The starting design is a 72-residue minibinder against CD209 antigen-like protein E from Notothenioidei, possibly a single domain of that protein. Its first strand pairs with a target strand, while its helix rests against a neighboring target helix. All structures and effects described here are computed, and none has been measured.

Target sequence: MFGSSCYFFSTQRRSWDDGRRDCEKRGADLVIIDSRQEQAFLTGFSPAAWVGMTDREREGTWVWVDGTPVNRQSLLWAPGQPDDSLGGEDCGDLRTMTQFLGLNDVNCIVRLQWICEKSLTEL

Starting design: DDDDDDDDVPGLDIDLTTVIIALGGKLTLGTDLILKPREDSDEEPTEETYKKALKKVQKWLKRTIKVVKKYQ

Predicted complex (target, then binder):
Amino acid sequence: MFGSSCYFFSTQRRSWDDGRRDCEKRGADLVIIDSRQEQAFLTGFSPAAWVGMTDREREGTWVWVDGTPVNRQSLLWAPGQPDDSLGGEDCGDLRTMTQFLGLNDVNCIVRLQWICEKSLTEL
Amino acid sequence: DDDDDDDDVPGLDIDLTTVIIALGGKLTLGTDLILKPREDSDEEPTEETYKKALKKVQKWLKRTIKVVKKYQ
């Protein structure tokens, strides 16, 4: 979601699960990226940040935190990503380094900044 | 790149939470900053430690504002 959302950007670094827990305390969850436009907007805020996707349920099968499947072709992945060769259960992060721009998979215990999203309900 | 990756200031936790509300094609920016001594550090933060932290926060805020202005 892009227009009608509240985003929280951390400067602390925590594991994916700890970052998700912080989002939940705020009434939010880790960000779900719905479009390349949303991805481009979010990419500018930190060098690396957790987003709300993981393949922990089934290796190689990426899902968002709301249970919907990740469409791997709809978003920009960093070169060579996702990379299953490092094994294990991975989580998704958003990178902004010059030669490593886009979505990336990394072990969920790595400490990164994170992005929360809360959908705003218009009445 | 090293400055962004090395935003750690010895002995001090920087907790800058940035909230962006996207509504009706407009962005509203709010920030909240907490600086506190790191529990896992032997180094006591000094006034210079806090000054360094604030300079890093200013750099981060300038980048944040630049991105927000781009999408206004």

Binder Leu16, Thr18, Ile20 and Ala22 form backbone hydrogen bonds with target Thr11, Phe9, Tyr7 and Ser5, respectively. Target Phe9, Phe41 and Phe45 make up an aromatic patch, covered by Thr18 and Ile20, Leu27 of the binder's second strand, and Thr64, Val67, Val68 and Tyr71 of its helix. Each variant is made from, and compared with, the parent sequence, meaning the best design up to that point.

## Variant 1

I20N is computed to be unfavorable and is dropped. In the first strand, Ile20 touches all three phenylalanines of the target's patch, whereas the asparagine variant has no reliably modelled pose. A polar amide is probably costly to bury among aromatic rings.

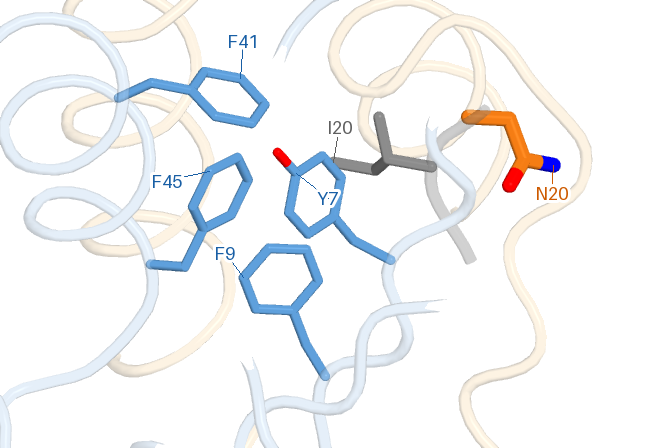
I20N laid onto the parent's pose near target Tyr7, Phe9, Phe41 and Phe45, with the old side chain gray, the new one orange and target residues blue. Here and below, any dashes link polar atoms that lie close in one sampled model; some don't hold up in repeat predictions, and the text doesn't count them.

## Variant 2

With I14V+I20P+A22W, predicted binding is reduced, and the parent sequence stays. All three first-strand positions had backbone hydrogen bonds to the target, and the pose is now uncertain. Proline lacks the amide hydrogen used in strand pairing, making binder Pro20 a plausible cause, though it is not tested alone.

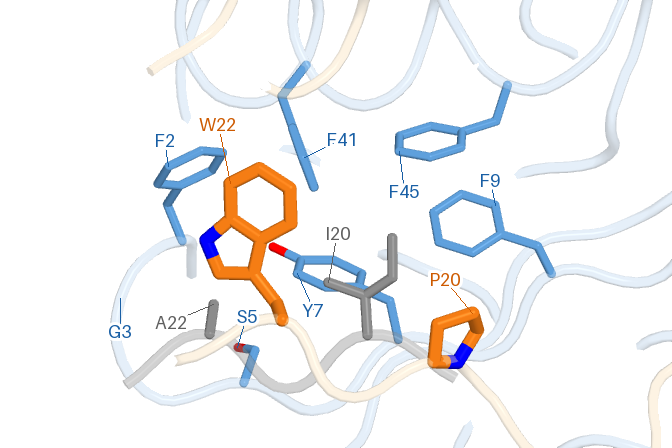
I20P and A22W overlaid on the parent's pose near target Ser5, Tyr7, Phe9, Phe41 and Phe45.

## Variant 3

T18V gives a large predicted gain and becomes the parent sequence. Valine keeps this first-strand position's backbone bond and side-chain contact with target Phe9, and binder Thr17 gains a hydrogen bond to target Arg26. Replacing a hydroxyl with a methyl preserves the branched shape that favors strands and probably suits the aromatic ring better.

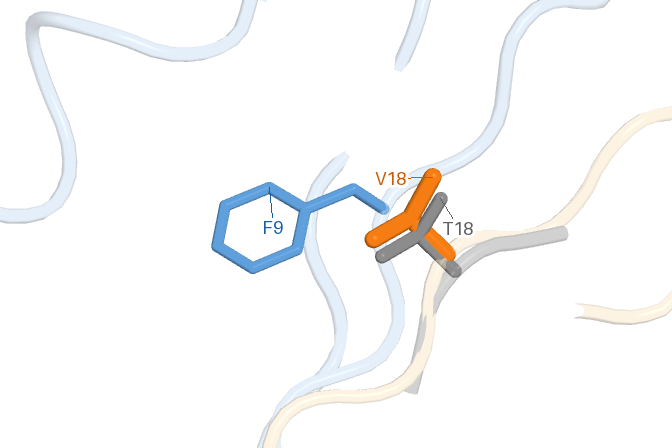
T18V beside target Phe9.

## Variant 4

V18P+I20V+T28N+Q58L is predicted to bind much more weakly and is discarded. No dependable pose emerges. Binder Thr28, in the second strand, and Gln58, in the helix, had no persistent target contacts. Suspicion falls mainly on Pro18, which could disrupt pairing with target Phe9.

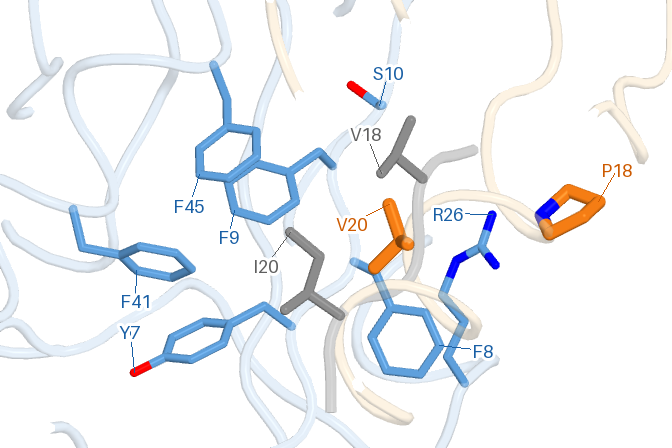
V18P and I20V superposed on the parent's pose near target Tyr7, Phe9, Phe41 and Phe45.

## Variant 5

The modelled interaction gets much weaker with T17Q+V18M+A22Q+Y71W, which is not kept. In the first strand, Gln17 loses threonine's contact with target Phe8 and its hydrogen bond to Arg26, while Met18 still meets Phe9. Binder Gln22 adds contact with target Phe2, and helix residue Trp71 with target Ala40. Binder Asp15 trades target Gln12 for a salt bridge with Arg26, and Leu16 loses its backbone bonds to target Thr11. Frayed strand pairing may outweigh the additions.

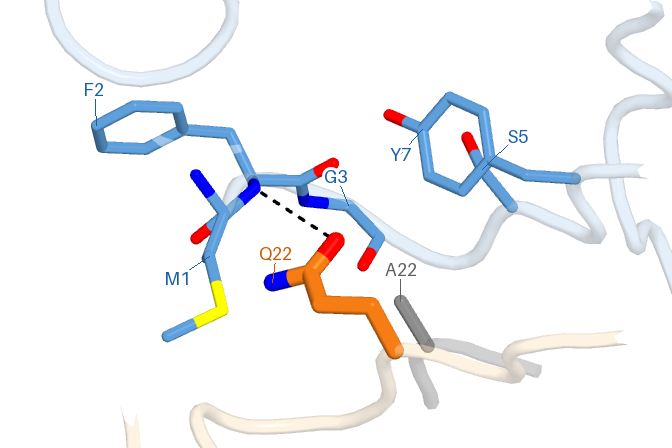
A22Q near target Phe2, Ser5 and Tyr7.

## Variant 6

Predicted binding is improved by V19I+D32E+Y71F, and all three mutations are carried forward. First-strand Ile19 stays against target Phe8. In the second strand, Glu32 forms a salt bridge with target Arg26 that the shorter aspartate did not make. In the helix, Phe71 retains target Phe41 and adds Ala40, a nonpolar setting that may suit a ring without a hydroxyl. The individual contributions are unresolved.

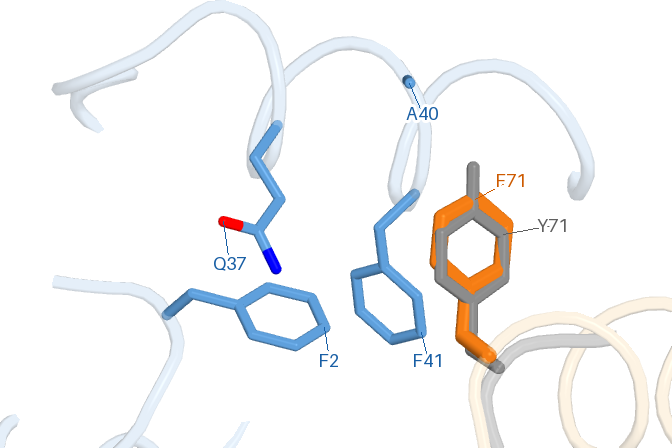
Y71F beside target Ala40 and Phe41.

## Variant 7

V18N+W60F+R63Q brings a predicted loss and is set aside. Binder Asn18 keeps the backbone bond to target Phe9 but loses the side-chain contact. In the helix, the smaller Phe60 no longer reaches target Thr11, and Gln63 only grazes Gly44, as arginine did. Either lost contact could contribute.

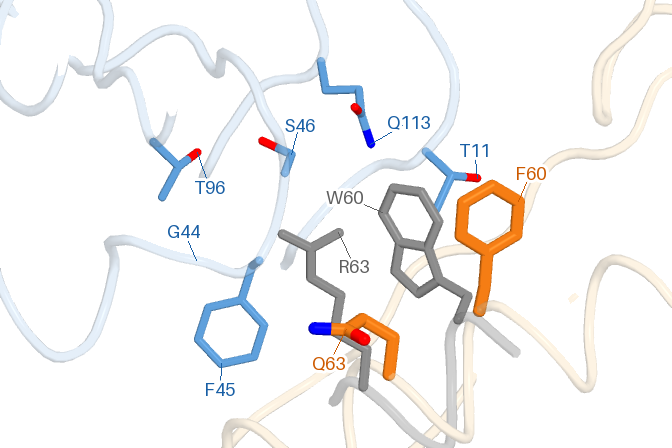
W60F and R63Q near target Thr11, Gly44 and Phe45.

## Variant 8

V67I leaves predicted binding essentially unchanged, so valine is retained. Both side chains reach from the binder helix to target Gly44 and Phe45. The extra carbon appears to fit without adding anything useful.

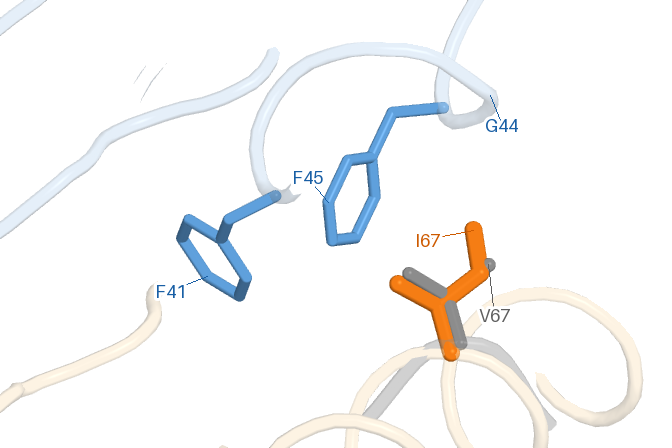
V67I near target Phe41, Gly44 and Phe45.

## Variant 9

D4I+D13E+I20V+L23E is computed to be favorable and becomes the parent sequence. In the binder's N-terminal loop, Ile4 touches target Thr11, where aspartate had no lasting contact, and Asp3 gains a salt bridge with target Arg13. In the first strand, Glu13 adds a hydrogen bond to target Gln12, and position 23 remains peripheral. Val20 gives up target Phe41 but keeps Tyr7, Phe9 and Phe45. The new contacts around the target's Thr11–Arg13 loop may explain the gain, although no mutation is isolated.

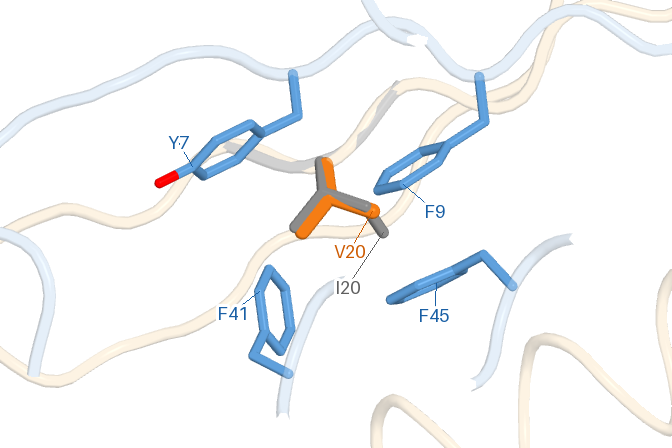
I20V among target Tyr7, Phe9, Phe41 and Phe45.

## Variant 10

For I19V+A22Y+F71I, the result is a large predicted loss, and the parent sequence stands. Binder Val19 still meets target Phe8, Tyr22 adds target Phe2 and Phe41, and helix residue Ile71 exchanges target Ala40 for Phe45. Binder Val18, however, loses its side-chain contact with target Phe9. The bulky tyrosine may unsettle the strand, but the other two mutations could also matter.

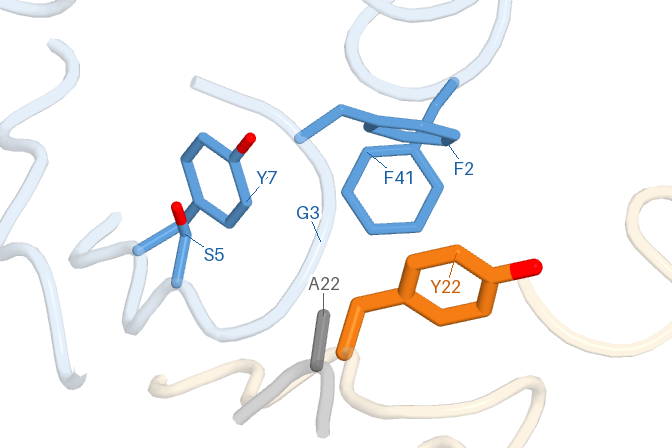
A22Y near target Phe2, Ser5, Tyr7 and Phe41.

## Variant 11

A22V makes little difference to predicted binding and is not adopted. At this end of the binder's first strand, valine preserves the backbone bond to target Ser5 and adds contacts with Tyr7 and Phe41. The added contacts do not explain the flat result.

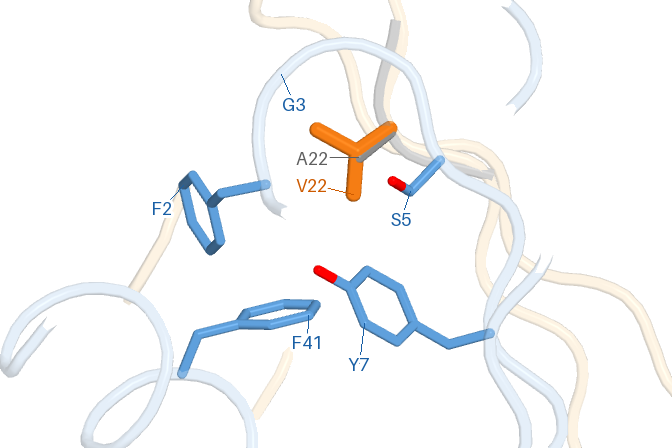
A22V near target Ser5, Tyr7 and Phe41.

## Variant 12

Predicted binding is greatly reduced with I4E+V20T+A22L+V67M, which is discarded. The pose shifts, with binder Thr20 pairing with target Ser5 instead of Tyr7 and Leu22 losing its backbone bond. Loop residue Glu4 loses target Thr11, and helix residue Met67 moves from target Gly44 and Phase-adjacent Phe45 to Ala40. The salt bridge from binder Asp3 to target Arg13 also disappears. A polar residue at position 20 may favor this slip along the strand.

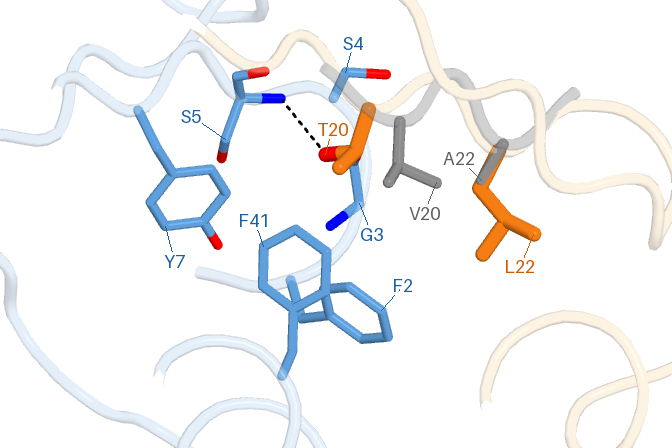
V20T and A22L near target Gly3, Ser5, Tyr7 and Phe41, with the parent laid onto the new pose.

## Variant 13

D3Q+V20I+L27E is computed to be strongly unfavorable and is dropped. The binder takes a different pose, with Ile20 paired to target Ser5. Loop residue Gln3 replaces the salt bridge to target Arg13 with contacts to Ser46, Pro47 and Thr96, and second-strand Glu27 loses target Phe41. Isoleucine at position 20 was compatible with the original pose, so the lost salt bridge or the new charge beside the aromatic patch is a likelier cause.

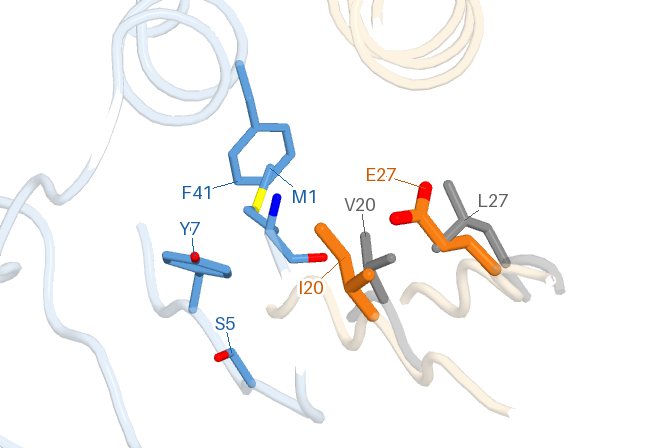
V20I and L27E near target Ser5, Tyr7 and Phe41, with the parent superposed on the new pose.

## Variant 14

I14L+I19Y+E32Y makes the modelled interaction far weaker and is not retained. In the first strand, position 14 still just brushes target Gln12, and Tyr19 adds target Cys6 to its Phe8 contact. Uncharged Tyr32 cannot keep the salt bridge with target Arg26. Binder Glu13 also loses its hydrogen bond to Gln12, and Trp60 its contact with target Pro47. These losses may exceed whatever the larger ring at position 19 supplies.

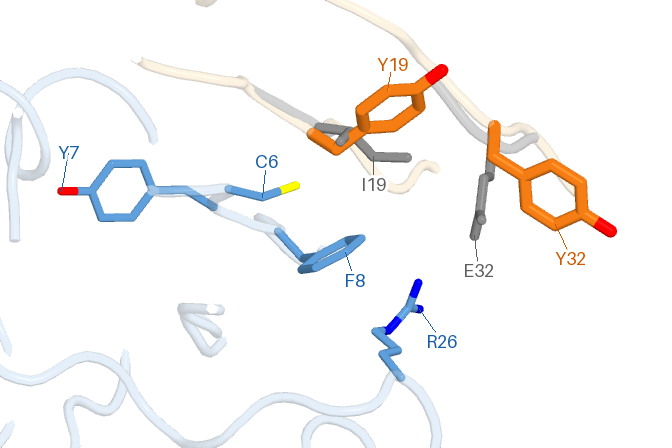
I19Y and E32Y near target Cys6, Phe8 and Arg26.

## Variant 15

A large predicted loss follows I4L+I14L+L16M+T17S, leaving the parent sequence in place. Loop residue Leu4 moves from target Thr11 to Arg13, Pro47 and Met97. In the first strand, Leu14 has no persistent contact, Met16 preserves leucine's bonds to Thr11, and Ser17 loses target Phe8 and the hydrogen bond to Arg26. Binder Asp3 and Glu13 lose their polar links as well. Even conservative mutations can apparently loosen this end of the interface when combined.

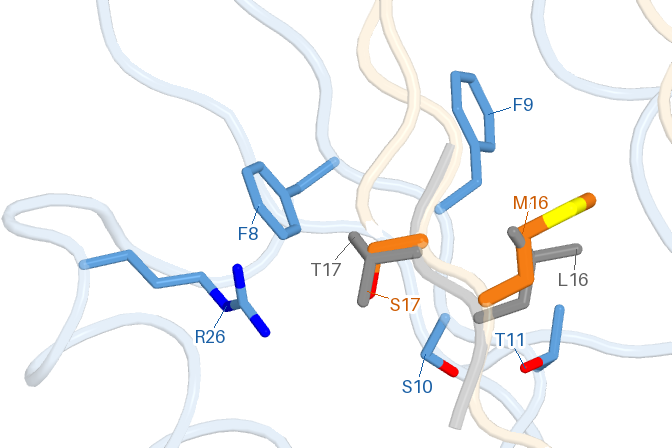
L16M and T17S near target Phe8, Thr11 and Arg26.

## Variant 16

V18T+A22V+V57S+F71Y is predicted to bind more weakly and is not kept. Binder Thr18 retains target Phe9, and Val22 again reaches target Tyr7 and Phe41. In the helix, position 57 stays clear of the target, while Tyr71 hydrogen-bonds to the backbone of target Ala40 and Phe41. Since A22V alone was neutral and T18V strongly favorable, the restored hydroxyl at position 18 probably contributes to the loss.

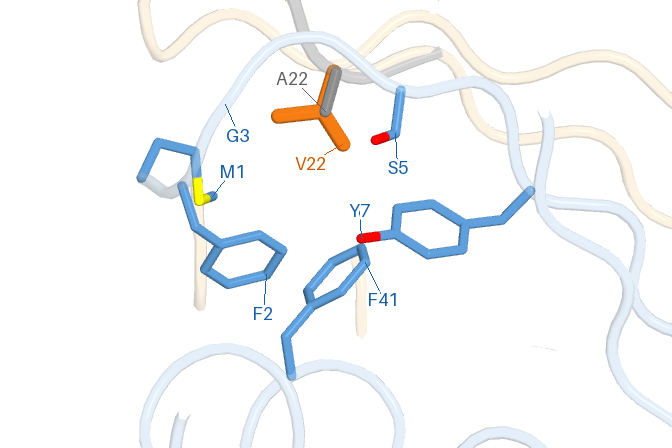
A22V beside target Ser5, Tyr7 and Phe41.

## Variant 17

With L27Y, predicted binding is sharply reduced, and leucine stays. From the binder's second strand, tyrosine keeps the contact with target Phe41 and adds Phe2. The contacts do not account for the loss, though the larger, more polar side chain may fit poorly here.

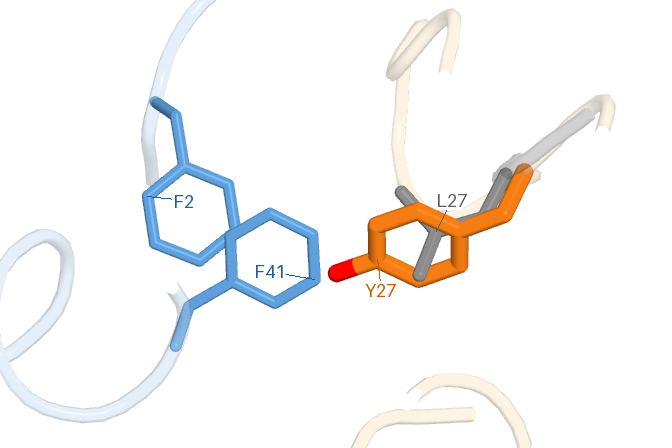
L27Y beside target Phe2 and Phe41.

## Final design

The best design is variant 9, which carries D4I+D13E+T18V+V19I+I20V+L23E+D32E+Y71F. Its interface is confidently modelled, and it is predicted to bind much more tightly than the starting design.

Final sequence: DDDIDDDDVPGLEIDLTVIVIAEGGKLTLGTELILKPREDSDEEPTEETYKKALKKVQKWLKRTIKVVKKFQ

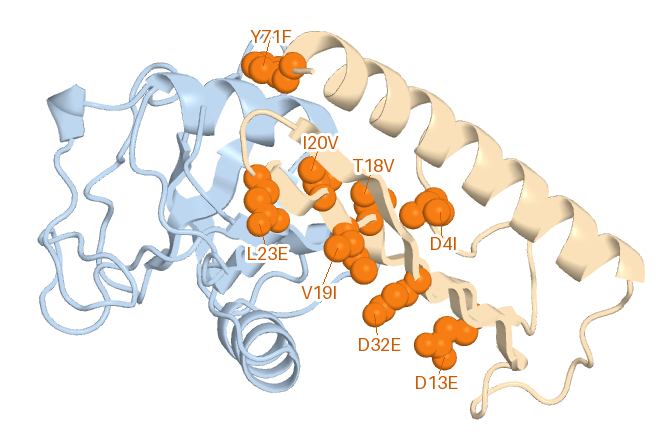
The final complex, with the target pale blue, the binder pale orange and side chains that differ from the start as orange spheres.

The predictions favor a binder strand whose positions 16, 18, 20 and 22 stay paired with target Thr11, Phe9, Tyr7 and Ser5. Branched nonpolar side chains suit the center, with valine at 18 the best-supported choice and valine or isoleucine at 20. Alanine or valine suffices at 22. Binder Leu27, Thr64, Val68, Phe71 and valine or isoleucine at 67 cover the target helix around Phe41 and Phe45, while Ile19 meets target Phe8 and Trp60 meets target Thr11, Pro47 and Gln113.

At the edges, the favored design has Ile4 against target Thr11, and sets Asp3 against target Arg13, Glu13 against Gln12, and Thr17 and Glu32 against Arg26, although these are supported only by combined mutations. The predictions argue against proline in the paired strand, polar side chains at 18 or 20, and tyrosine or probably charge at 27. Bulky residues at 22 occur only in variants with predicted losses, and extra contacts alone are no assurance of tighter predicted binding.